# Fitting a helical minibinder to a Bacillales ABC transporter

This site on an ABC transporter from Bacillales mixes aromatic rings with charged and polar groups. A binder has to cover the rings while giving the polar groups partners to replace the water they lose. The starting design is a 63-residue minibinder that meets this surface with two helices.

Target sequence, possibly one domain of the protein: MIKTDKSLLDIYFDWEDKLDNDEWYFSNSFESITKDMSSEEAFNYIPNVIEMLFKLDDDFLIWETLYFLIELYNIANTTQIHPFLERNWSLLKIHIKKYDDSYATPFKELKRHLRITESTADSTKRVR

Starting binder: MSEEAIRKLKRIVAQFVRDVAYRVRMYADSMPEEDFIERLEDAYKEAENRLEKLIEKVREEEQ

Computed backbone of the complex, before any changes:
Amino acid sequence: MIKTDKSLLDIYFDWEDKLDNDEWYFSNSFESITKDMSSEEAFNYIPNVIEMLFKLDDDFLIWETLYFLIELYNIANTTQIHPFLERNWSLLKIHIKKYDDSYATPFKELKRHLRITESTADSTKRVR
Amino acid sequence: MSEEAIRKLKRIVAQFVRDVAYRVRMYADSMPEEDFIERLEDAYKEAENRLEKLIEKVREEEQ
Repeated sequence: MIKTDKSLLDIYFDWEDKLDNDEWYFSNSFESITKDMSSEEAFNYIPNVIEMLFKLDDDFLIWETLYFLIELYNIANTTQIHPFLERNWSLLKIHIKKYDDSYATPFKELKRHLRITESTADSTKRVR
Repeated sequence: MSEEAIRKLKRIVAQFVRDVAYRVRMYADSMPEEDFIERLEDAYKEAENRLEKLIEKVREEEQ
């Protein structure tokens, strides 16, 4: 298990007050993490963001973090689904569906980027 | 209207602006105009849905 990056965890600490004082707080914070990343570094960072998504219980934060994931894929310059995301896809969907569907835009765009189709059989993955 | 409701309203506005800005940045020059307009309409419908849920919650609390 990789430790969650402290720079990422710090973004979410006391976020409501930070956002009240800076409407661009999340955009600027995520940019600070990614601005010097190579494509390989961005791809390898994806598991940190997936782990963070599982910790979130707020629809607005899920929306913000899905946009961050899309940005990492843009930097990584690939449509290859990261193995950690692929392994956890069904669980991630179950988790985020517990909350209001405010995340619909970035989630749809993530699926489009990774060429994931939402067939009626998307729940037919036989494992876990 | 409570301060919590006001904060949620401000977030709905911010989400809409961000969802629209993203679509403009990524797609404005990369698809037929009709398809691009449909993507903008999707962002508007998502904002309407968030707003309708907030309004319903506020009305219930006023009961």

All structures here are modeled, and every verdict on binding is a prediction drawn from them, not a measurement. Target residues are always marked as such, and all others belong to the binder. Each mutant is made from and compared with the current lead, initially the starting design.

## 1. K8R

K8, on helix 1, has no lasting partner on the target. The model says K8R leaves binding about the same, so the swap is not kept. R8 forms a salt bridge with target D59, but such a pair may gain little over the same charges in water.

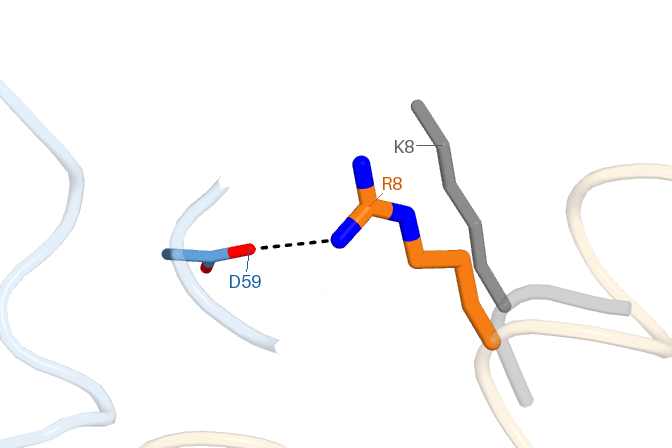
K8R beside target D59, with the old side chain gray, the new one orange and the target's residues blue. In every panel, a dashed line is a polar contact in that particular model; the description keeps to bonds found in a majority of the models.

## 2. R18K

R18, on helix 1, lies against target W63 and Y67 and pairs with target E64. With R18K in place, predicted binding stays level, and the lead is unchanged. Lysine makes the same contacts, probably because it also offers a carbon chain with a positive tip. Elsewhere, R7 settles against target D20.

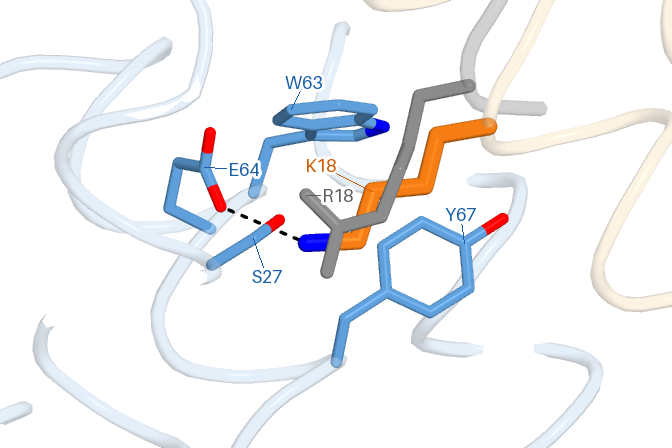
R18K with target W63, E64 and Y67.

## 3. A14Y, Q15F, M26N

On helix 1, A14 grazes target W63, Q15 rests on target F60 and W63, and M26 brushes target N74. The mutant A14Y/Q15F/M26N is predicted to reduce affinity and is dropped. It cannot be placed reliably on the target. The adjacent new rings may crowd the aromatic patch, though no swap is tested alone.

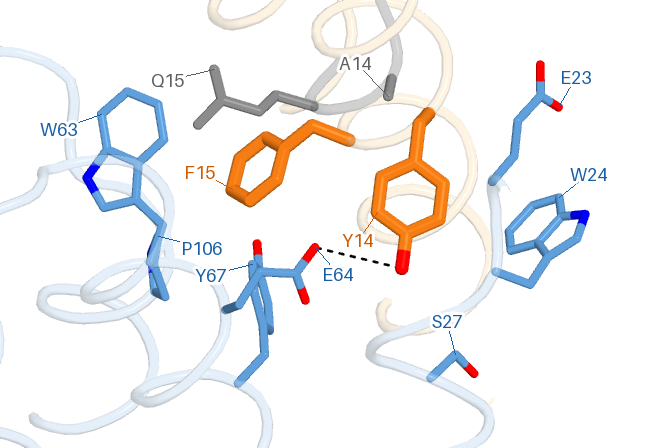
A14Y and Q15F with target residues including W24, W63 and Y67.

## 4. R11V, R18L, E46R

R11, on helix 1, touches target W15 and F60 and pairs with target E16. R18 engages target W63, Y67 and E64, while E46, on helix 2, hydrogen-bonds to target T105. In the prediction, R11V, R18L and E46R together appear to compromise binding severely, and the lead stands. No trustworthy bound structure emerges. Removing two positive charges and reversing a negative one plausibly spoils the charge match.

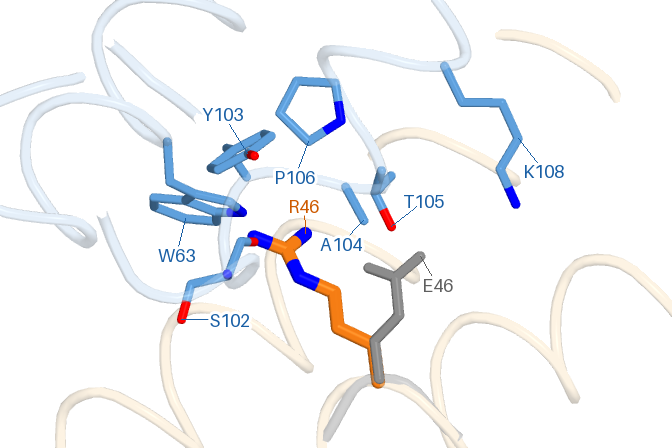
E46R laid onto the earlier design's pose, near target A104, T105 and K108.

## 5. K8R, Q15M, D35E

Q15 rests on target F60 and W63, while K8 and helix 2's D35 have no regular partners. The model says K8R, Q15M and D35E together strengthen the interface, and this mutant becomes the current lead.

R8 pairs with target D58 and D59, M15 covers the same rings as Q15, and E35 reaches target R112. D19 gains a hydrogen bond to target T105, and E46 and R50 gain salt bridges to target K108 and D100, respectively. R50 leaves target S102, and K53 stops packing against target D100. Nonpolar methionine may suit the rings better, and glutamate reaches farther than aspartate. K8R alone is neutral, but the credit cannot be divided further.

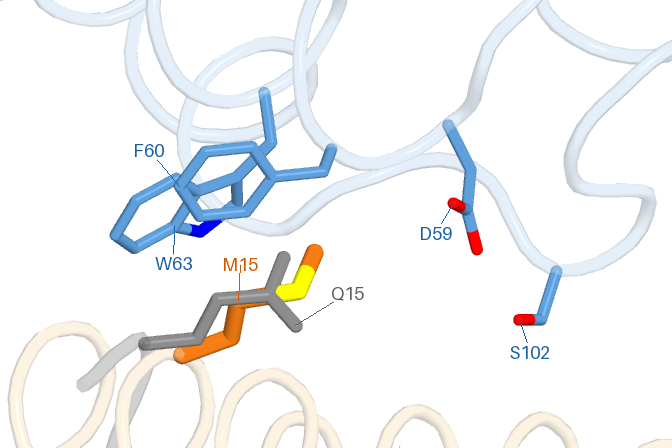
Q15M with target D59, F60, W63 and S102.

## 6. R8K, R18I, D42E

R8 pairs with target D58 and D59, R18 engages target W63, Y67 and E64, and D42, on helix 2, grazes target K108. With R8K, R18I and D42E in place, predicted binding falls, so the lead stays.

I18 packs against target W24, W63 and Y67 but cannot pair with target E64. K8 has no steady partner, E42 sits near the like-charged target E109, and D19 loses target T105. These changes probably outweigh new bonds from R50 and K53 to the target's loop.

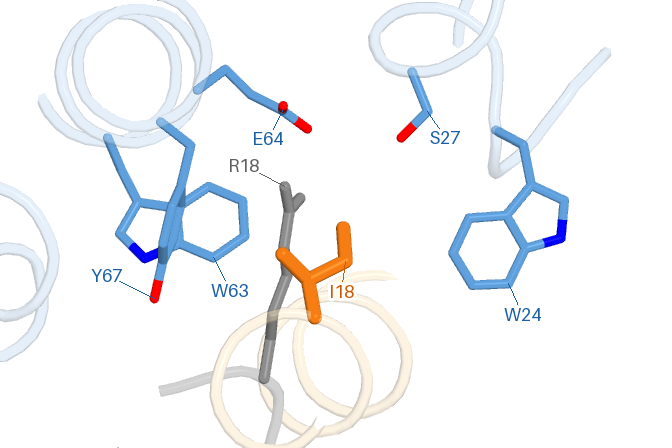
R18I with target W24, W63, E64 and Y67.

## 7. Y22L

Y22, on helix 1, lies against target Y67 and E109. Y22L is classed as a large predicted loss of affinity and is set aside. The model finds no dependable placement for it. Leucine is still hydrophobic, so the site likely needs something particular to tyrosine, such as its broad, flat ring.

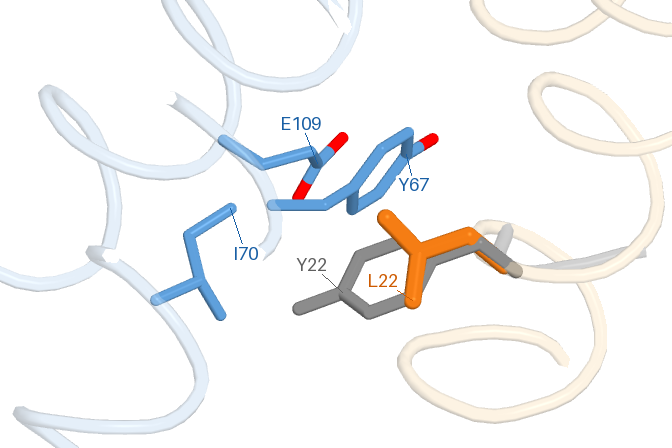
Y22L laid onto the earlier design's pose, with target Y67, I70 and E109.

## 8. R11Q

R11 touches target W15 and F60 and forms a salt bridge with target E16. R11Q appears to boost computed binding and joins the current lead. Q11 keeps only the contact with target F60, so the contacts do not explain the gain. Arginine may cost more to immobilize and strip of water here than it returns.

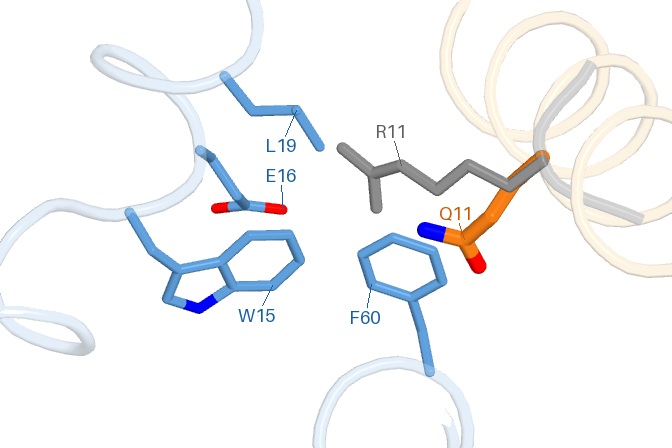
R11Q with target W15, E16, L19 and F60.

## 9. R18M, E46D, R50G

R18 touches target W63 and pairs with target E64. On helix 2, R50 pairs with target D59 and D100. E46 lies against target A104 and T105, hydrogen-bonds to that threonine's backbone and side chain, and pairs with target K108. The model says R18M, E46D and R50G greatly weaken the interface, and none is kept.

M18 still touches target W63 and D46 still holds target T105, but the salt bridges at all three positions vanish, a likely cause of the loss. Glycine may also loosen the helix. New links from R23 to target Y67 and from R39 to target E109 do not compensate.

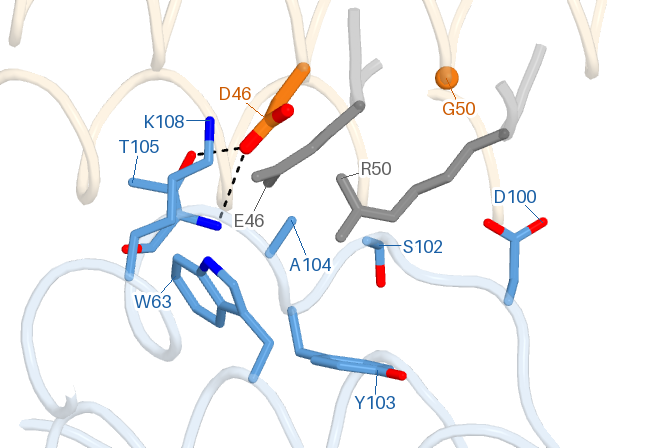
E46D and R50G with target D100, A104, T105 and K108.

## 10. D19W, A43Y, E46D

D19, on helix 1, hydrogen-bonds to target W63, Y67 and T105. On helix 2, A43 skims target T105, and E46 holds target A104, T105 and K108. With D19W, A43Y and E46D in place, predicted binding falls steeply, leaving the lead unchanged. No convincing complex forms. Bulky rings and a shortened acid may together disrupt the bonding around target T105.

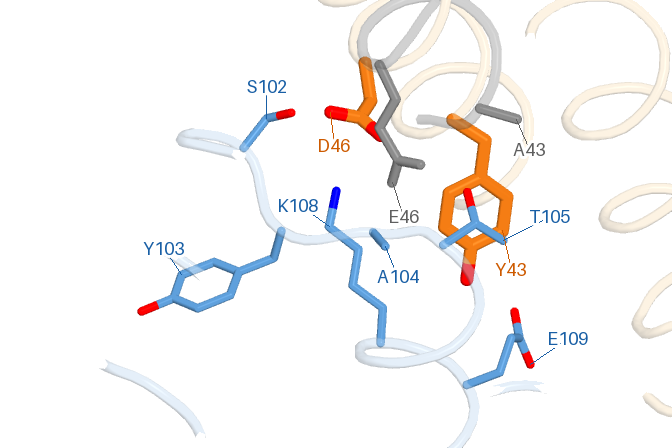
E46D and A43Y laid onto the earlier design's pose, near target T105, K108 and E109.

## 11. D42E

D42 only grazes target K108. D42E is predicted to enhance affinity and is carried into the current lead. E42 also only grazes that lysine, so the contacts offer no clear explanation. The result does suggest that the loss in mutant 6 depends on the accompanying swaps.

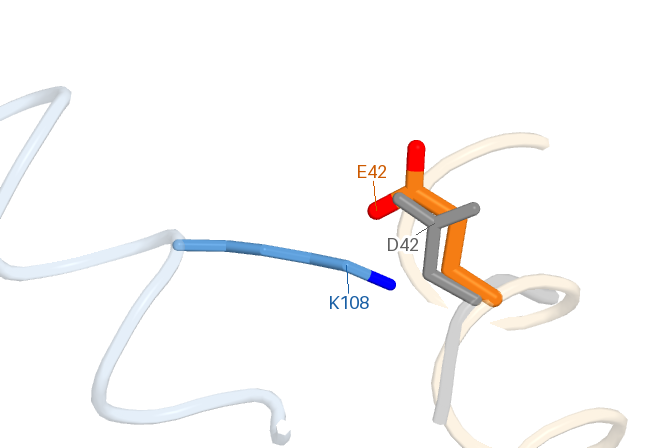
D42E beside target K108.

## 12. R8K, R23L, N49A

R8 pairs with target D59, and R23, on helix 1, lies against and pairs with target E109. N49, on helix 2, brushes target D101 and S102. In the prediction, R8K, R23L and N49A appear to compromise binding, and the lead stands.

K8 keeps the salt bridge, but L23 and A49 have no lasting contacts. Y27 loses target E109 and Y22 loses target I70, although E42 now pairs with target K108 and D19 packs against target W63. A looser hold around target E109 is a plausible cause.

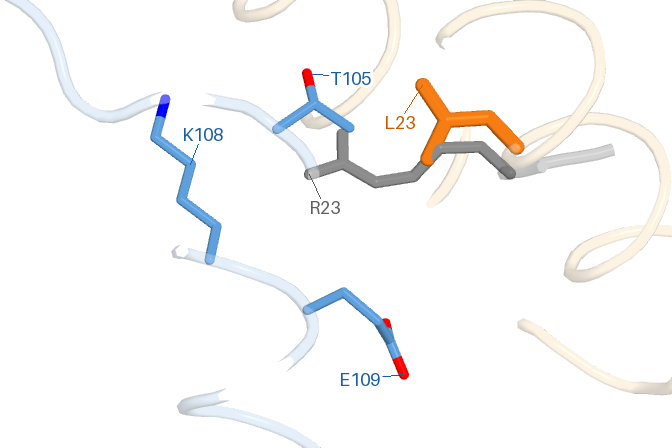
R23L with target T105, K108 and E109.

## 13. R7K

R7, on helix 1, forms a salt bridge with target D20. The model says R7K leaves the interface about as strong, and the lead keeps arginine. K7 makes the same bridge, suggesting that either positive group serves.

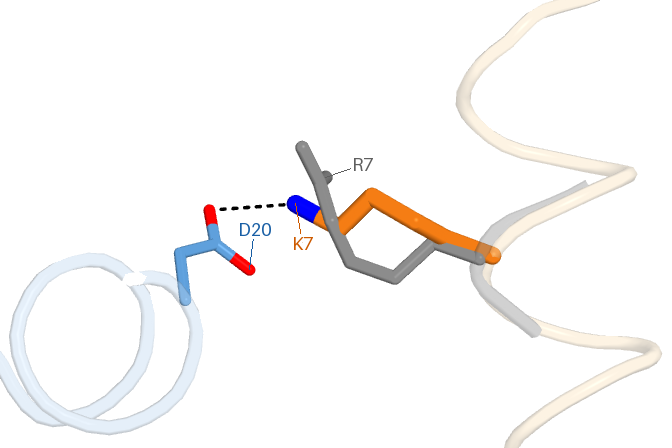
R7K beside target D20.

## 14. Q11R

Q11 rests against target F60. With Q11R in place, predicted binding falls, so glutamine stays. Arginine keeps that contact and recovers both the packing on target W15 and the salt bridge with target E16. As in mutant 8, the side chain with more contacts fares worse, hinting at a cost they do not reveal.

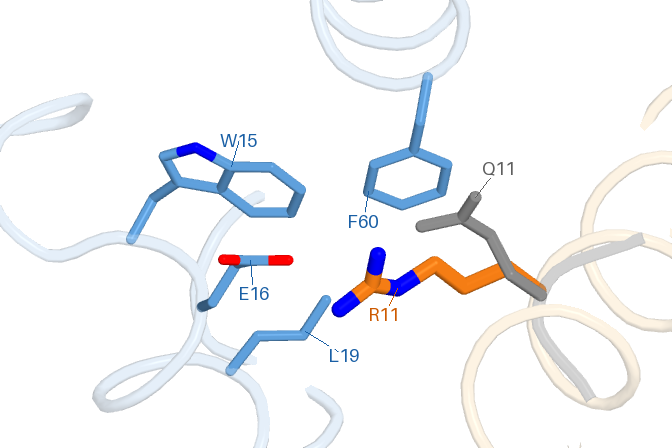
Q11R with target W15, E16, L19 and F60.

## 15. R8K, R18L, E42P

R8 pairs with target D59, R18 engages target W63, Y67 and E64, and E42 skims target K108. The mutant R8K/R18L/E42P is predicted to reduce affinity sharply and is dropped. Its bound position is uncertain. Leucine cannot pair with target E64, and proline tends to break helices, so either could contribute.

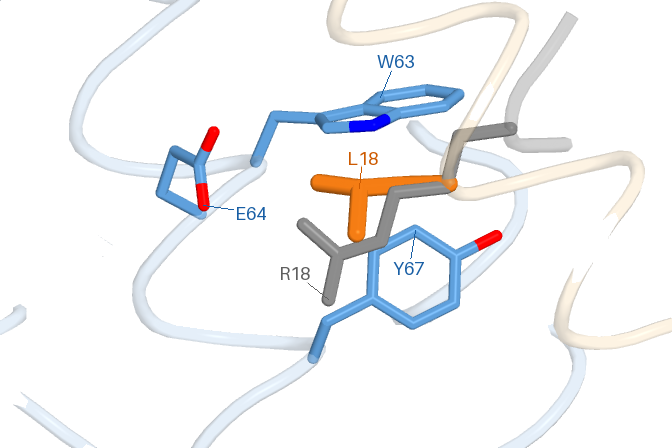
R18L with target W63, E64 and Y67.

## 16. R18K

In the current lead, R18 still lies against target W63 and Y67 and pairs with target E64. R18K appears neutral in the prediction and is not adopted. Lysine again preserves these contacts. Every mutant with an uncharged residue here fares worse, which suggests the charge matters, though each carries other swaps.

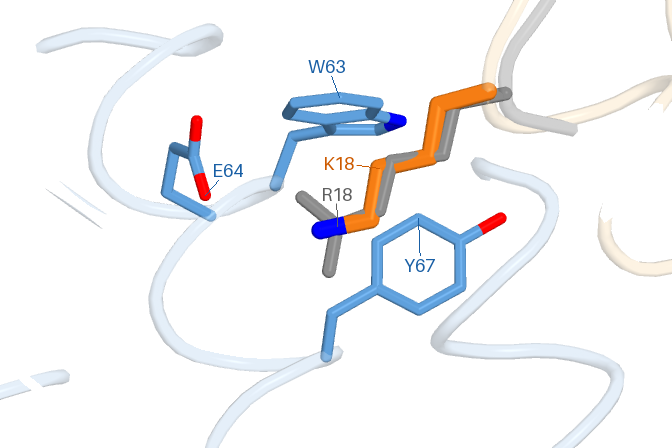
R18K among target W63, E64 and Y67.

## 17. E46Q

E46 packs against target A104 and T105, hydrogen-bonds to the latter and pairs with target K108. The model says E46Q weakens the interface greatly, so glutamate stays. Q46 keeps the packing and hydrogen bonds and even adds a bond to the backbone of target Y103, but the salt bridge is gone. The two side chains are nearly the same size, which points to the negative charge as the important feature.

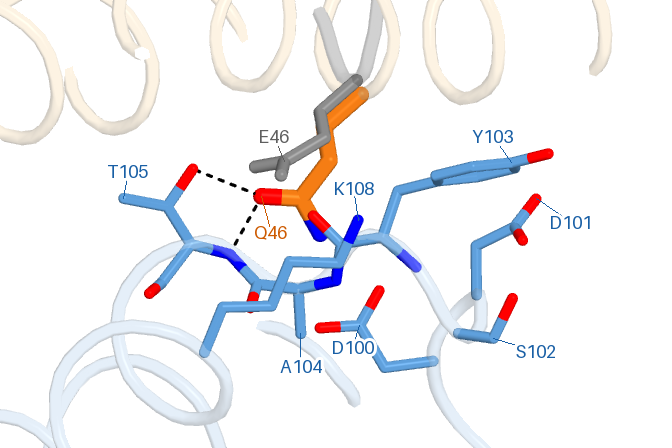
E46Q with target Y103, A104, T105 and K108.

## 18. D19P

D19 hydrogen-bonds to target W63, Y67 and T105. With D19P in place, predicted binding drops far below that of the lead, which is retained. The model cannot settle on a bound structure. Proline removes the carboxylate and may kink helix 1, and this swap cannot separate the two effects.

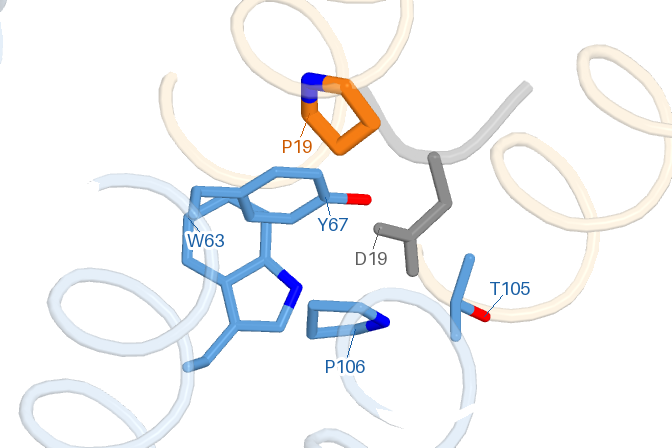
D19P with target W63, Y67, T105 and P106.

## 19. R7D, M15R, E46D

R7 pairs with target D20, M15 covers target F60 and W63, and E46 holds target A104, T105 and K108. R7D, M15R and E46D together appear to compromise computed binding severely and are not kept.

The binder shifts. D7 meets the like charge of target D20, R15 takes over target W63, Y67 and E64, and D46 bonds to target W63 and Y67. R18 loses its aromatic packing, and R8 trades target D59 for target E16. The altered charge pattern probably no longer suits the earlier alignment.

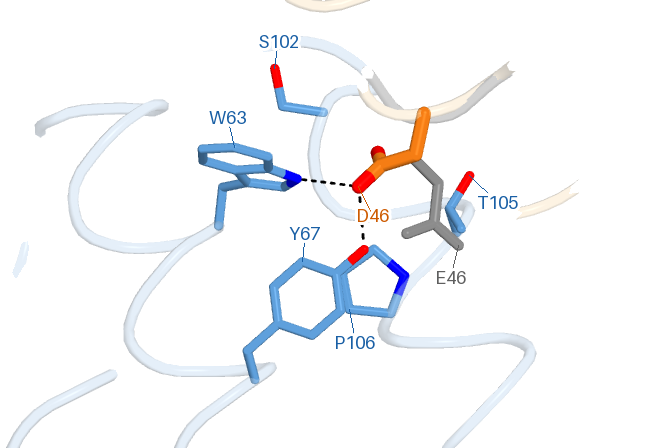
E46D with the old binder laid onto the new pose, near target W63, Y67 and T105.

## What this target wants

The best design is mutant 11, which carries K8R, R11Q, Q15M, D35E and D42E. It is predicted to bind far better than the start, and its interface is modeled with confidence.

Final binder: MSEEAIRRLKQIVAMFVRDVAYRVRMYADSMPEEEFIERLEEAYKEAENRLEKLIEKVREEEQ

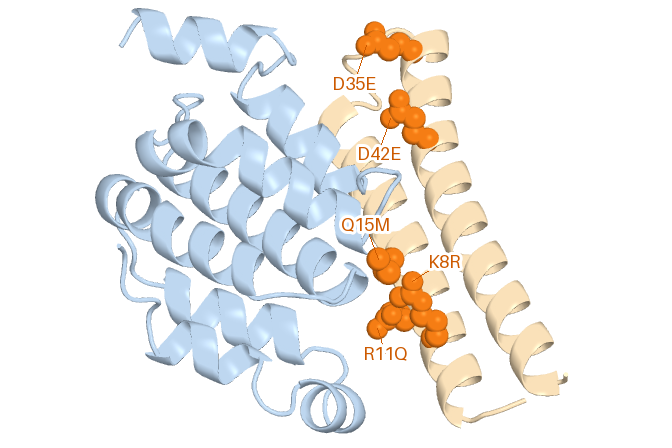
The final complex, with the target pale blue, the binder pale orange and side chains that differ from the start as orange spheres.

The predictions most clearly favor tyrosine at binder position 22, against target Y67, I70 and E109, and glutamate at 46, joining target T105 to K108. Around the target's aromatic patch, they favor glutamine over arginine at 11 and accept arginine or lysine at 18. Methionine at 15 and a hydrogen-bonding aspartate at 19 complete that patch, on less direct evidence.

Farther out, the favored design sets positive side chains at 7, 8, 23, 50 and 53 against target acids. Y27 bonds to target E109, and glutamates at 35 and 42 lie near target R112 and K108, respectively.

The predictions argue against leucine at 22, a neutral amide at 46 and proline within the helices. Combined swaps also caution against adding bulky rings at the interface, shortening E46, removing the charge at 18 or 23, and placing like charges face to face. An added contact alone is no assurance of better predicted binding.